Mutating a nanobody against a luciferase domain-containing protein

The starting design is a 122-residue nanobody that sits mainly against helices of its target, a luciferase domain-containing protein, touching it with all three CDR loops. Every structure and outcome here is a model's prediction, and none comes from an experiment.

Target sequence: MLLESLRQELLSWNGVSEHPHRFGGVEFRYKNKELGHLHGENLVDFPFPKLVRDELIQARLADPHHVLPNSGWVSFWIKGEQDIPHLLKLFKMQYDRITKK

Starting nanobody sequence: QVQLVESGGGLVQPGGSLRLSCAASGFNGFILLMGWYRQAPGKQRELVARFLGIGATRYADSVKGRFTISGDNAKNTVYLQMNSLKPEDTAVYYCNARRLGDDVDDDGEDYWGQGTQVTVSS

Folding the sequences together gives this model.
Amino acid sequence: MLLESLRQELLSWNGVSEHPHRFGGVEFRYKNKELGHLHGENLVDFPFPKLVRDELIQARLADPHHVLPNSGWVSFWIKGEQDIPHLLKLFKMQYDRITKK
Amino acid sequence: QVQLVESGGGLVQPGGSLRLSCAASGFNGFILLMGWYRQAPGKQRELVARFLGIGATRYADSVKGRFTISGDNAKNTVYLQMNSLKPEDTAVYYCNARRLGDDVDDDGEDYWGQGTQVTVSS
């Protein structure tokens, strides 16, 4: 499974759980707040504040969301296991934003 | 409590260099969004450079190619290397950190340092 190491790492984080997402996808939450969700093994979507979304896109670290390009959502198209460290950084940034005050 | 402490300002001749530092304390270990702003007498405060913790940077057009922002996540510190300084760069430079809210629609809170004077003069 291409993304099994990503899944295992995320589930090791305090308070993180996985849930079904539509079209056979998987979403990860901290309690009742979504960190991000997978569509198959090719795409991850993240809900960020628009300010964070804008910085990620201008730096080419993520793409505008494939359906909602003017929102705070971003998309990342997965090419292989080499992307897992970057995906973990995006999930960690989201996790830290939600859990660290 | 969040505290931002700037250092590195001073007087320098045109063409010179300065390195500003800003250390943050009171954050829960990870700094997402920090930057430098400046304000010259009689002018509005303006963005100089912004750093997002995973490496994204942004610069004002007036400083691009001359200034470099960088960060050290282990020390909760952001730096501004200022090269080829011009009299027009004379201003008080402020460190800024944005604590983002839980929800994507929460604007969060800005925190500001006390400012450090940079003067570029013959």

Numbering runs sequentially along each chain and follows no antibody scheme. In CDR1, Phe30 rests on the target's Asp96, and Leu32 on its Met93 and Arg97. In CDR2, Arg50 and Arg58 form salt bridges with the target's Glu55, while Leu52 and Ile54 lie across the helices around its Met93. CDR3 runs past the target's Leu51, Arg97, Lys101 and Lys33 to a stretch around its Pro49. Each design is made from, and compared with, the best so far, called the current lead.

For the V104A variant, predicted affinity stays about level with the current lead. Val104 in CDR3 lies against the target's Pro47, Phe48 and Pro49, and the smaller alanine reaches only Pro49. CDR1 shifts too, with Gly29 gaining a backbone hydrogen bond to the target's Lys101. Either the valine's extra contact is worth little or such shifts make up for it. Valine stays.

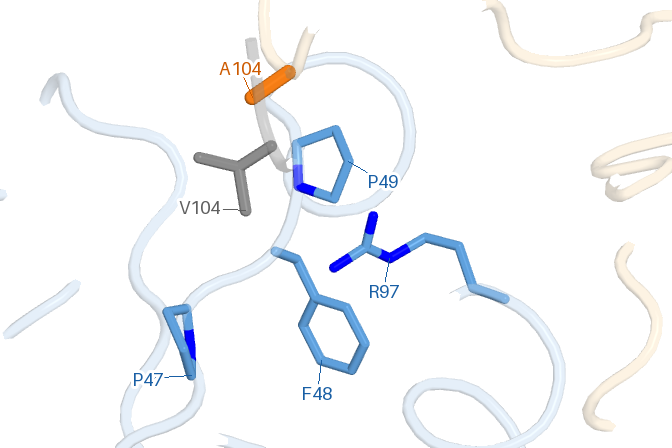
V104A beside the target's Pro47, Phe48, Pro49 and Arg97, with the old side chain in gray, the new one in orange and target residues in blue. Only one of the repeated predictions is pictured each time, with dashes for its possible hydrogen bonds; some don't hold up in repeat predictions, and the text doesn't count them.

Due to R50F, the predicted interaction is severely undermined. Arg50 in CDR2 both leans on the target's Glu55 and pairs with its negative charge. Phenylalanine offers bulk but no charge, so the missing salt bridge is a likely cause, although the model cannot place this variant reliably. The mutation is dropped.

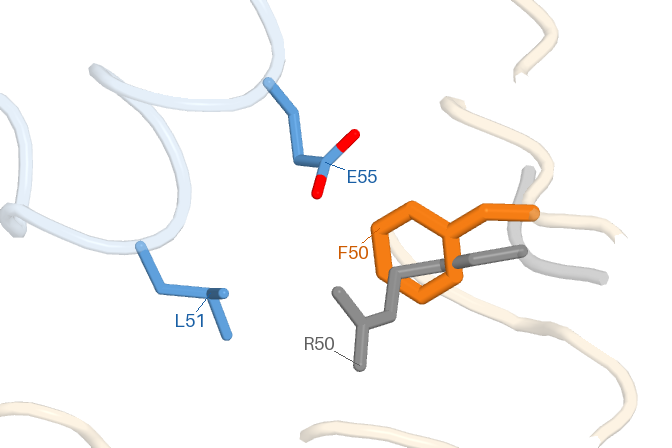
R50F with the target's Leu51 and Glu55.

Relative to the current lead, T57S makes the nanobody a poorer binder in the prediction. Thr57 in CDR2 has a backbone hydrogen bond with the target's Gln58, which serine should in principle be able to keep. The variant has no trustworthy pose, and the known contact does not explain the decline. Threonine is retained.

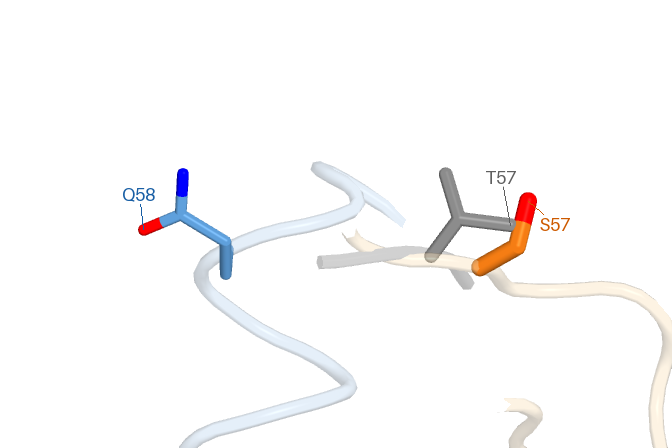
T57S next to the target's Gln58.

Basically, G101R pushes predicted binding downward. Gly101 in CDR3 hydrogen-bonds through its backbone to the target's Arg97. Glycine can adopt backbone angles that are awkward for other residues, so adding a side chain may disturb the loop. With the variant's position on the target uncertain, this remains an inference. The current lead stands.

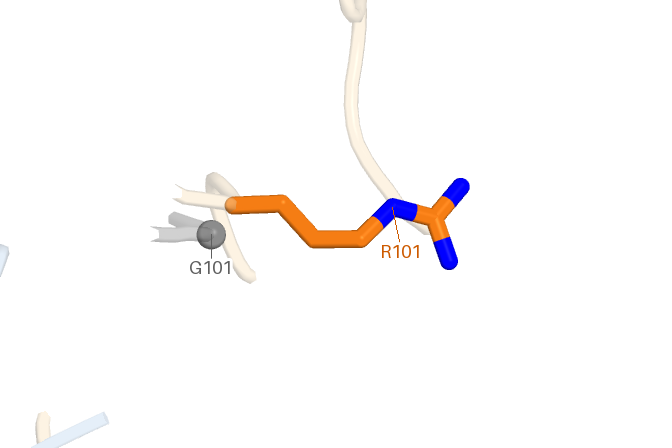
G101R, with no target residue near enough to be drawn.

If T57Q is tested, it should come out about level with the current lead, according to the model. Gln57 preserves the backbone hydrogen bond to the target's Gln58, and the binder's Leu32 picks up the target's Val52. Position 57 thus accepts a longer, unbranched side chain, though why serine fares worse is unclear. The mutation is not adopted.

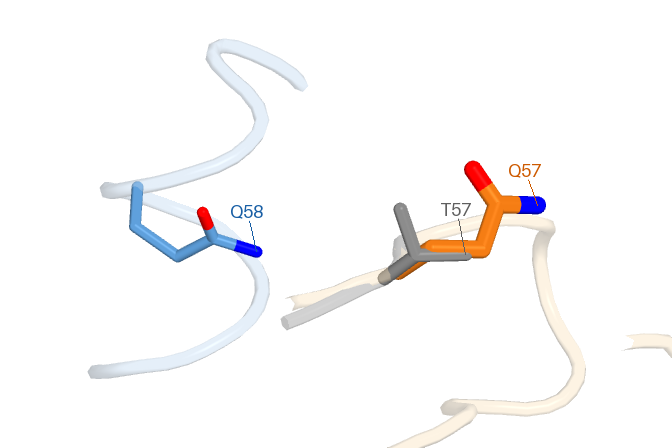
T57Q alongside the target's Gln58.

Consider L100V, which is predicted to worsen binding greatly. Leu100 in CDR3 presses against the target's Arg97, whose long side chain offers a partly nonpolar surface. Valine is shorter and branches closer to the backbone, so it may fall short of that surface or bend the loop. No dependable pose is available to tell these apart, and leucine remains.

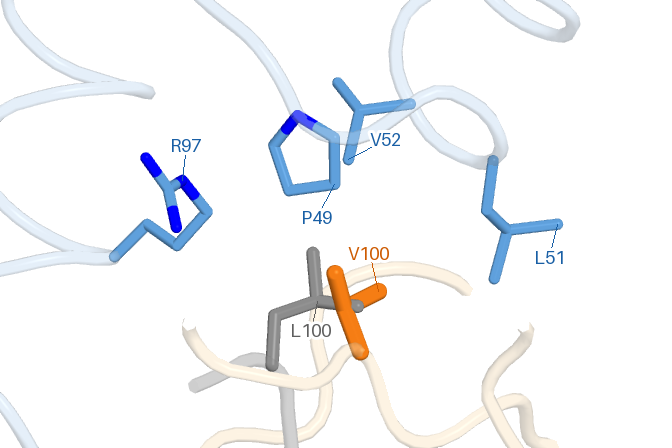
L100V among the target's Pro49, Leu51, Val52 and Arg97.

For the D103Q variant, computed affinity falls relative to the current lead. Asp103 in CDR3 forms a salt bridge with the target's Lys33. Glutamine can hydrogen-bond but is neutral, which suggests that the charge matters, though the new complex is too uncertain to inspect. Aspartate is kept.

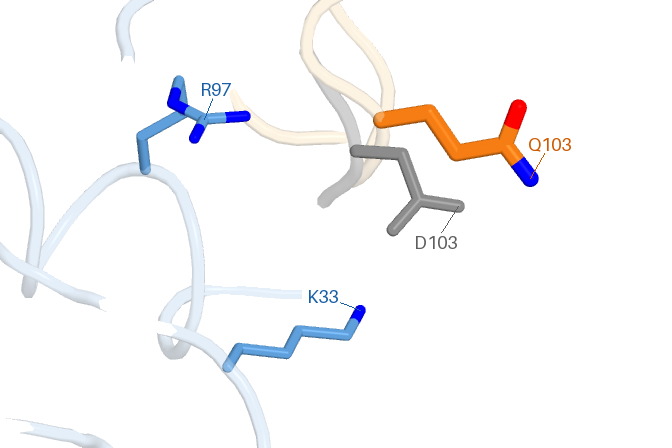
D103Q near the target's Lys33 and Arg97.

Due to G101Y, the modelled interaction is undermined. Again the Gly101 backbone bond to the target's Arg97 is at stake, and again no reliable pose emerges. Since a charged side chain and an aromatic one both do worse, the loop probably needs glycine's small size or flexibility. Gly101 stays.

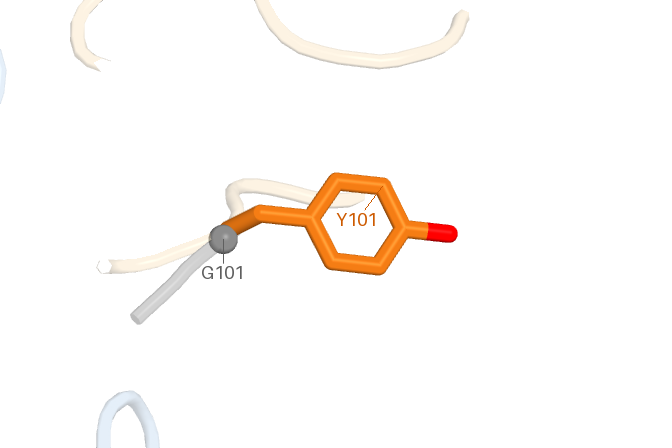
G101Y, where no target residue lies within drawing range.

Relative to the current lead, R58P is expected to make the nanobody a far poorer binder. Arg58 in CDR2 forms a salt bridge with the target's Glu55 and lies along its Gln58. Proline removes the charge and the reach, and it also restricts the backbone. Any of these could contribute, as the model finds no convincing placement. The mutation is discarded.

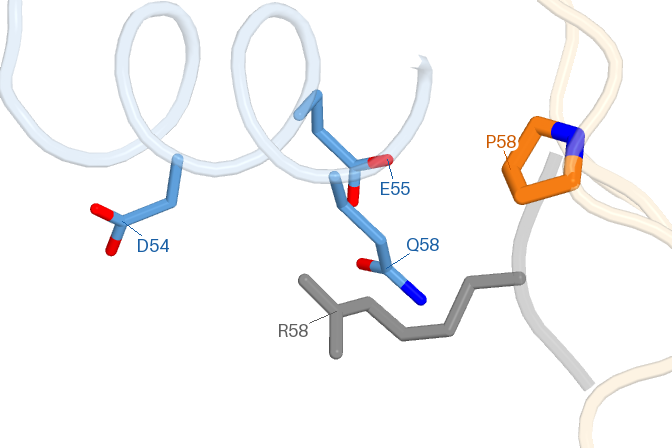
R58P with the target's Asp54, Glu55 and Gln58.

Basically, L33F pushes computed binding downward. The binder's Leu33, in CDR1, only grazes the target's Leu51 and Glu55, whereas the phenylalanine ring settles against Glu55. Nearby, the binder's Leu32 trades the target's Met93 and Arg97 for its Leu51 and Val52, Phe30 gains Arg97, and the binder's Leu52 loses the target's Leu56. This mix of gains and losses gives no clear reason for the decline. The current lead is unchanged.

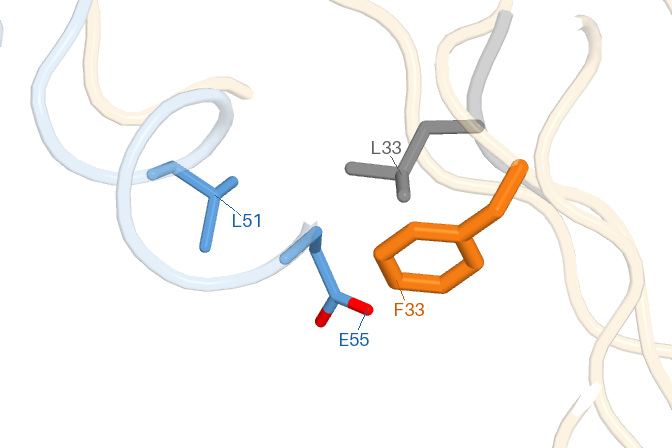
L33F beside the target's Leu51 and Glu55.

If L33Y and D102P are tested together, they should come out ahead of the current lead, by the model's estimate. Tyr33 rests on the target's Glu55, and Leu32 and Phe30 shift much as they do with L33F. In CDR3, Pro102 gives up the aspartate's contact with the target's Lys33 and its salt bridge to Lys101, but keeps the backbone hydrogen bond to Arg97 and adds nonpolar contact with Ile98. Proline may steady the loop, and tyrosine's hydroxyl may suit the polar surroundings. Neither mutation is tried alone, so neither can take the credit. Both enter the new current lead.

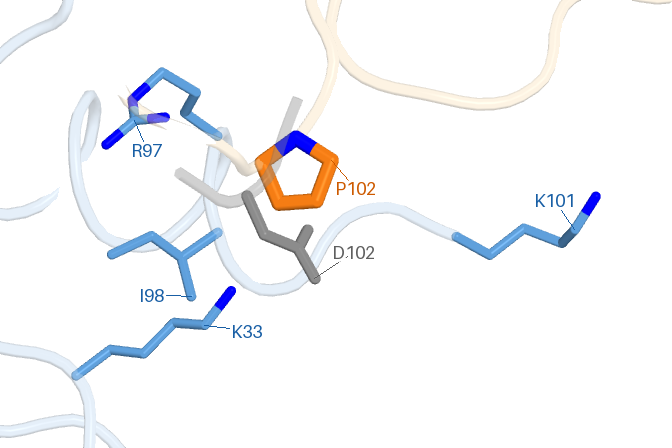
D102P among the target's Lys33, Arg97, Ile98 and Lys101.

Consider L52R, which the model expects to worsen binding sharply. In the current lead, the binder's Leu52 in CDR2 lies against the target's Glu55. Arginine might seem a natural partner for glutamate, but the binder's Arg50 and Arg58 are already there, and the target's nonpolar Leu56 and Met93 are close. Crowding a charge into this spot is plausibly costly, though the pose is unresolved. Leucine is retained.

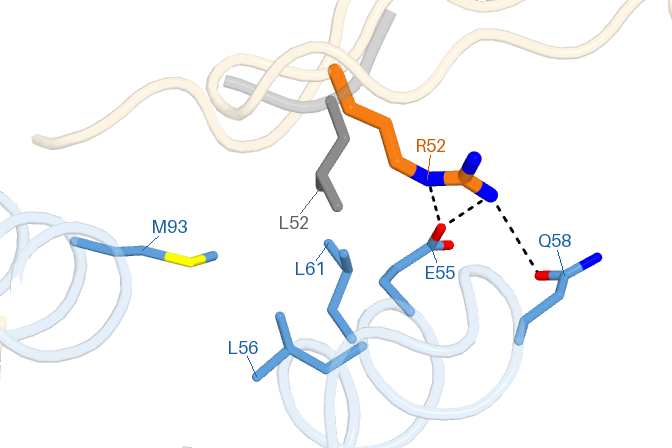
L52R with the target's Glu55, Leu56, Gln58, Leu61 and Met93.

For the N28T variant, predicted affinity is about the same as the current lead's. Asn28 in CDR1 touches the target's Lys101, and threonine only brushes it. This contact with the flexible end of the target appears to contribute little. The mutation is not carried forward.

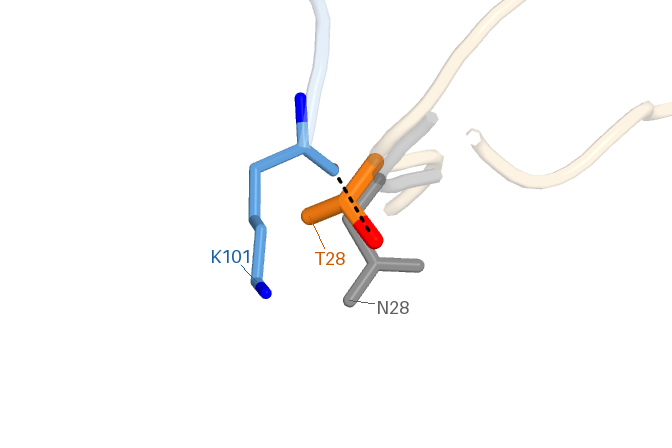
N28T next to the target's Lys101.

Due to L32F, the predicted interaction is reinforced. Leu32 in CDR1 now contacts the target's Leu51 and Val52, and phenylalanine keeps these while extending to Glu55 and Met93. The binder's Tyr33 and Leu52 ease off Glu55, while Val104 gains the target's Phe48 and Pro49. The larger ring probably fills the mostly nonpolar space between the helices more completely. This design becomes the current lead.

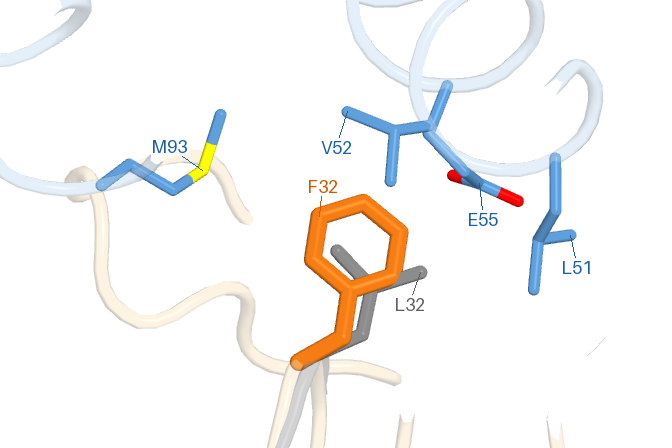
L32F among the target's Leu51, Val52, Glu55 and Met93.

Relative to the current lead, G53S makes the nanobody a better binder in the model. Gly53 in CDR2 has no steady contact with the target, and serine only just reaches its Met93. So light a touch hardly explains the gain, though serine may also limit the loop's flexibility. The mutation joins the current lead.

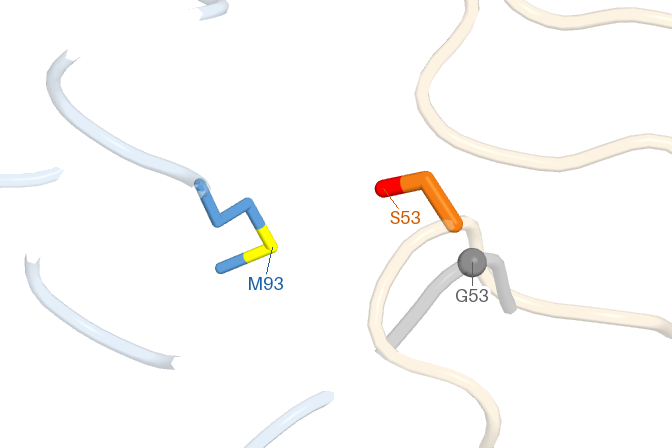
G53S near the target's Met93.

Basically, F32Y pushes predicted binding steeply downward. Tyrosine meets the same target residues as Phe32, namely Leu51, Val52, Glu55 and Met93, while the binder's Asp103 loses a backbone hydrogen bond to the target's Arg97. The only chemical difference is a hydroxyl, which may be costly to bury in this largely nonpolar site. Similar contacts can evidently hide very different outcomes. Phenylalanine stays.

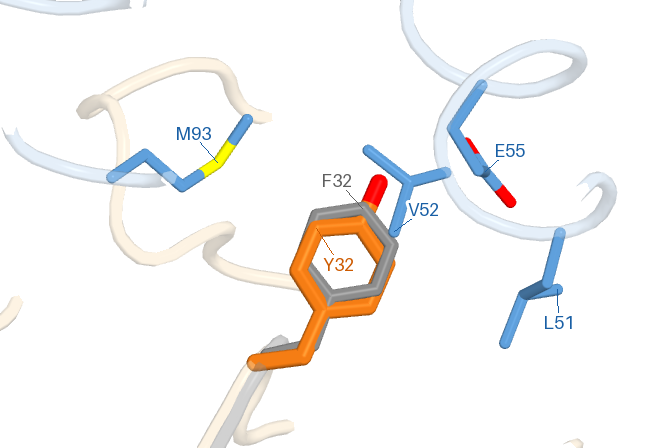
F32Y with the target's Leu51, Val52, Glu55 and Met93.

If N28L and L52D are tested together, they are predicted to come out far behind the current lead. Leu28 skims the target's Lys101, just as Asn28 does in this lead. The binder's Leu52, which here again rests on the target's Glu55, gives way to an aspartate that puts negative charge beside negative charge. The binder's Ile54 also moves from the target's Lys89 and Leu90 to its Leu56 and Leu61. Repulsion is the likelier cause, and the L52R result fits a dislike of charge here, but the two mutations are not separated. Neither is kept.

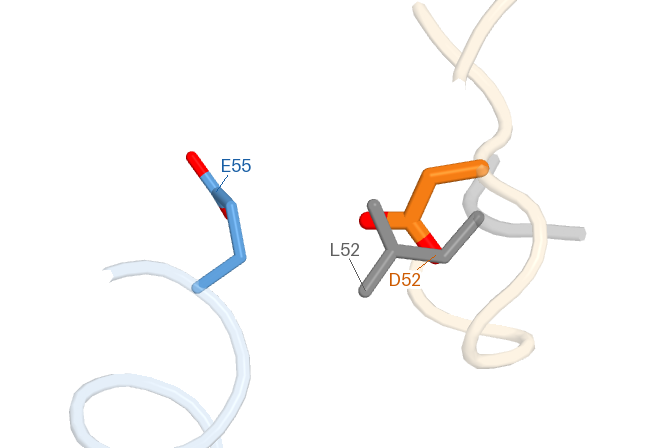
L52D beside the target's Glu55.

The best design overall carries L32F, L33Y, G53S and D102P. It is predicted to bind far better than the starting design, and its interface is modelled with confidence.

Final nanobody sequence: QVQLVESGGGLVQPGGSLRLSCAASGFNGFIFYMGWYRQAPGKQRELVARFLSIGATRYADSVKGRFTISGDNAKNTVYLQMNSLKPEDTAVYYCNARRLGPDVDDDGEDYWGQGTQVTVSS

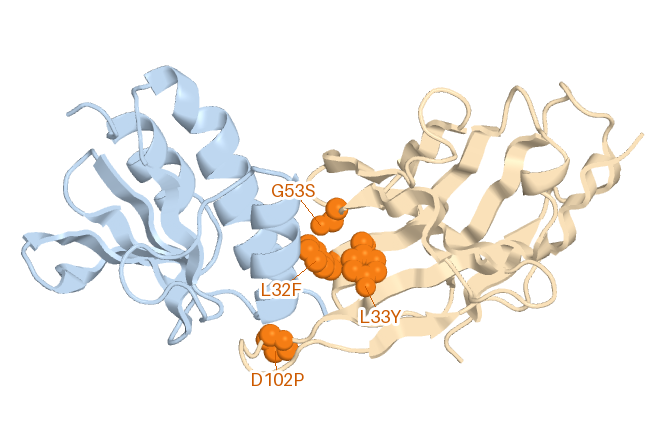
The whole final complex, with the target in pale blue, the binder in pale orange and the side chains that differ from the start as orange spheres.

The predictions favor a binder that covers the target's nonpolar helical surface and matches the charges around it. Phenylalanine at binder position 32 suits the patch formed by the target's Leu51, Val52, Glu55 and Met93, with Phe30 and Ile54 also lying on Met93. The target's Glu55 is best met by Arg50 and Arg58, with an uncharged leucine at binder position 52, and its Lys33 by the negative charge of Asp103. Along the target's Arg97, the favored arrangement is Leu100 for packing, followed by backbone hydrogen bonds from Gly101, Pro102 and Asp103. Tyr33 and Pro102 are supported only as a pair, and Ser53 helps for reasons that remain unclear.

The predictions argue against a hydroxyl on the ring at binder position 32, charge at 52, a large side chain at 101, valine at 100, serine at 57, phenylalanine alone at 33, and removing the charges at 50, 58 or 103. Threonine at 28, glutamine at 57 and alanine at 104 appear to be tolerated, without any predicted gain.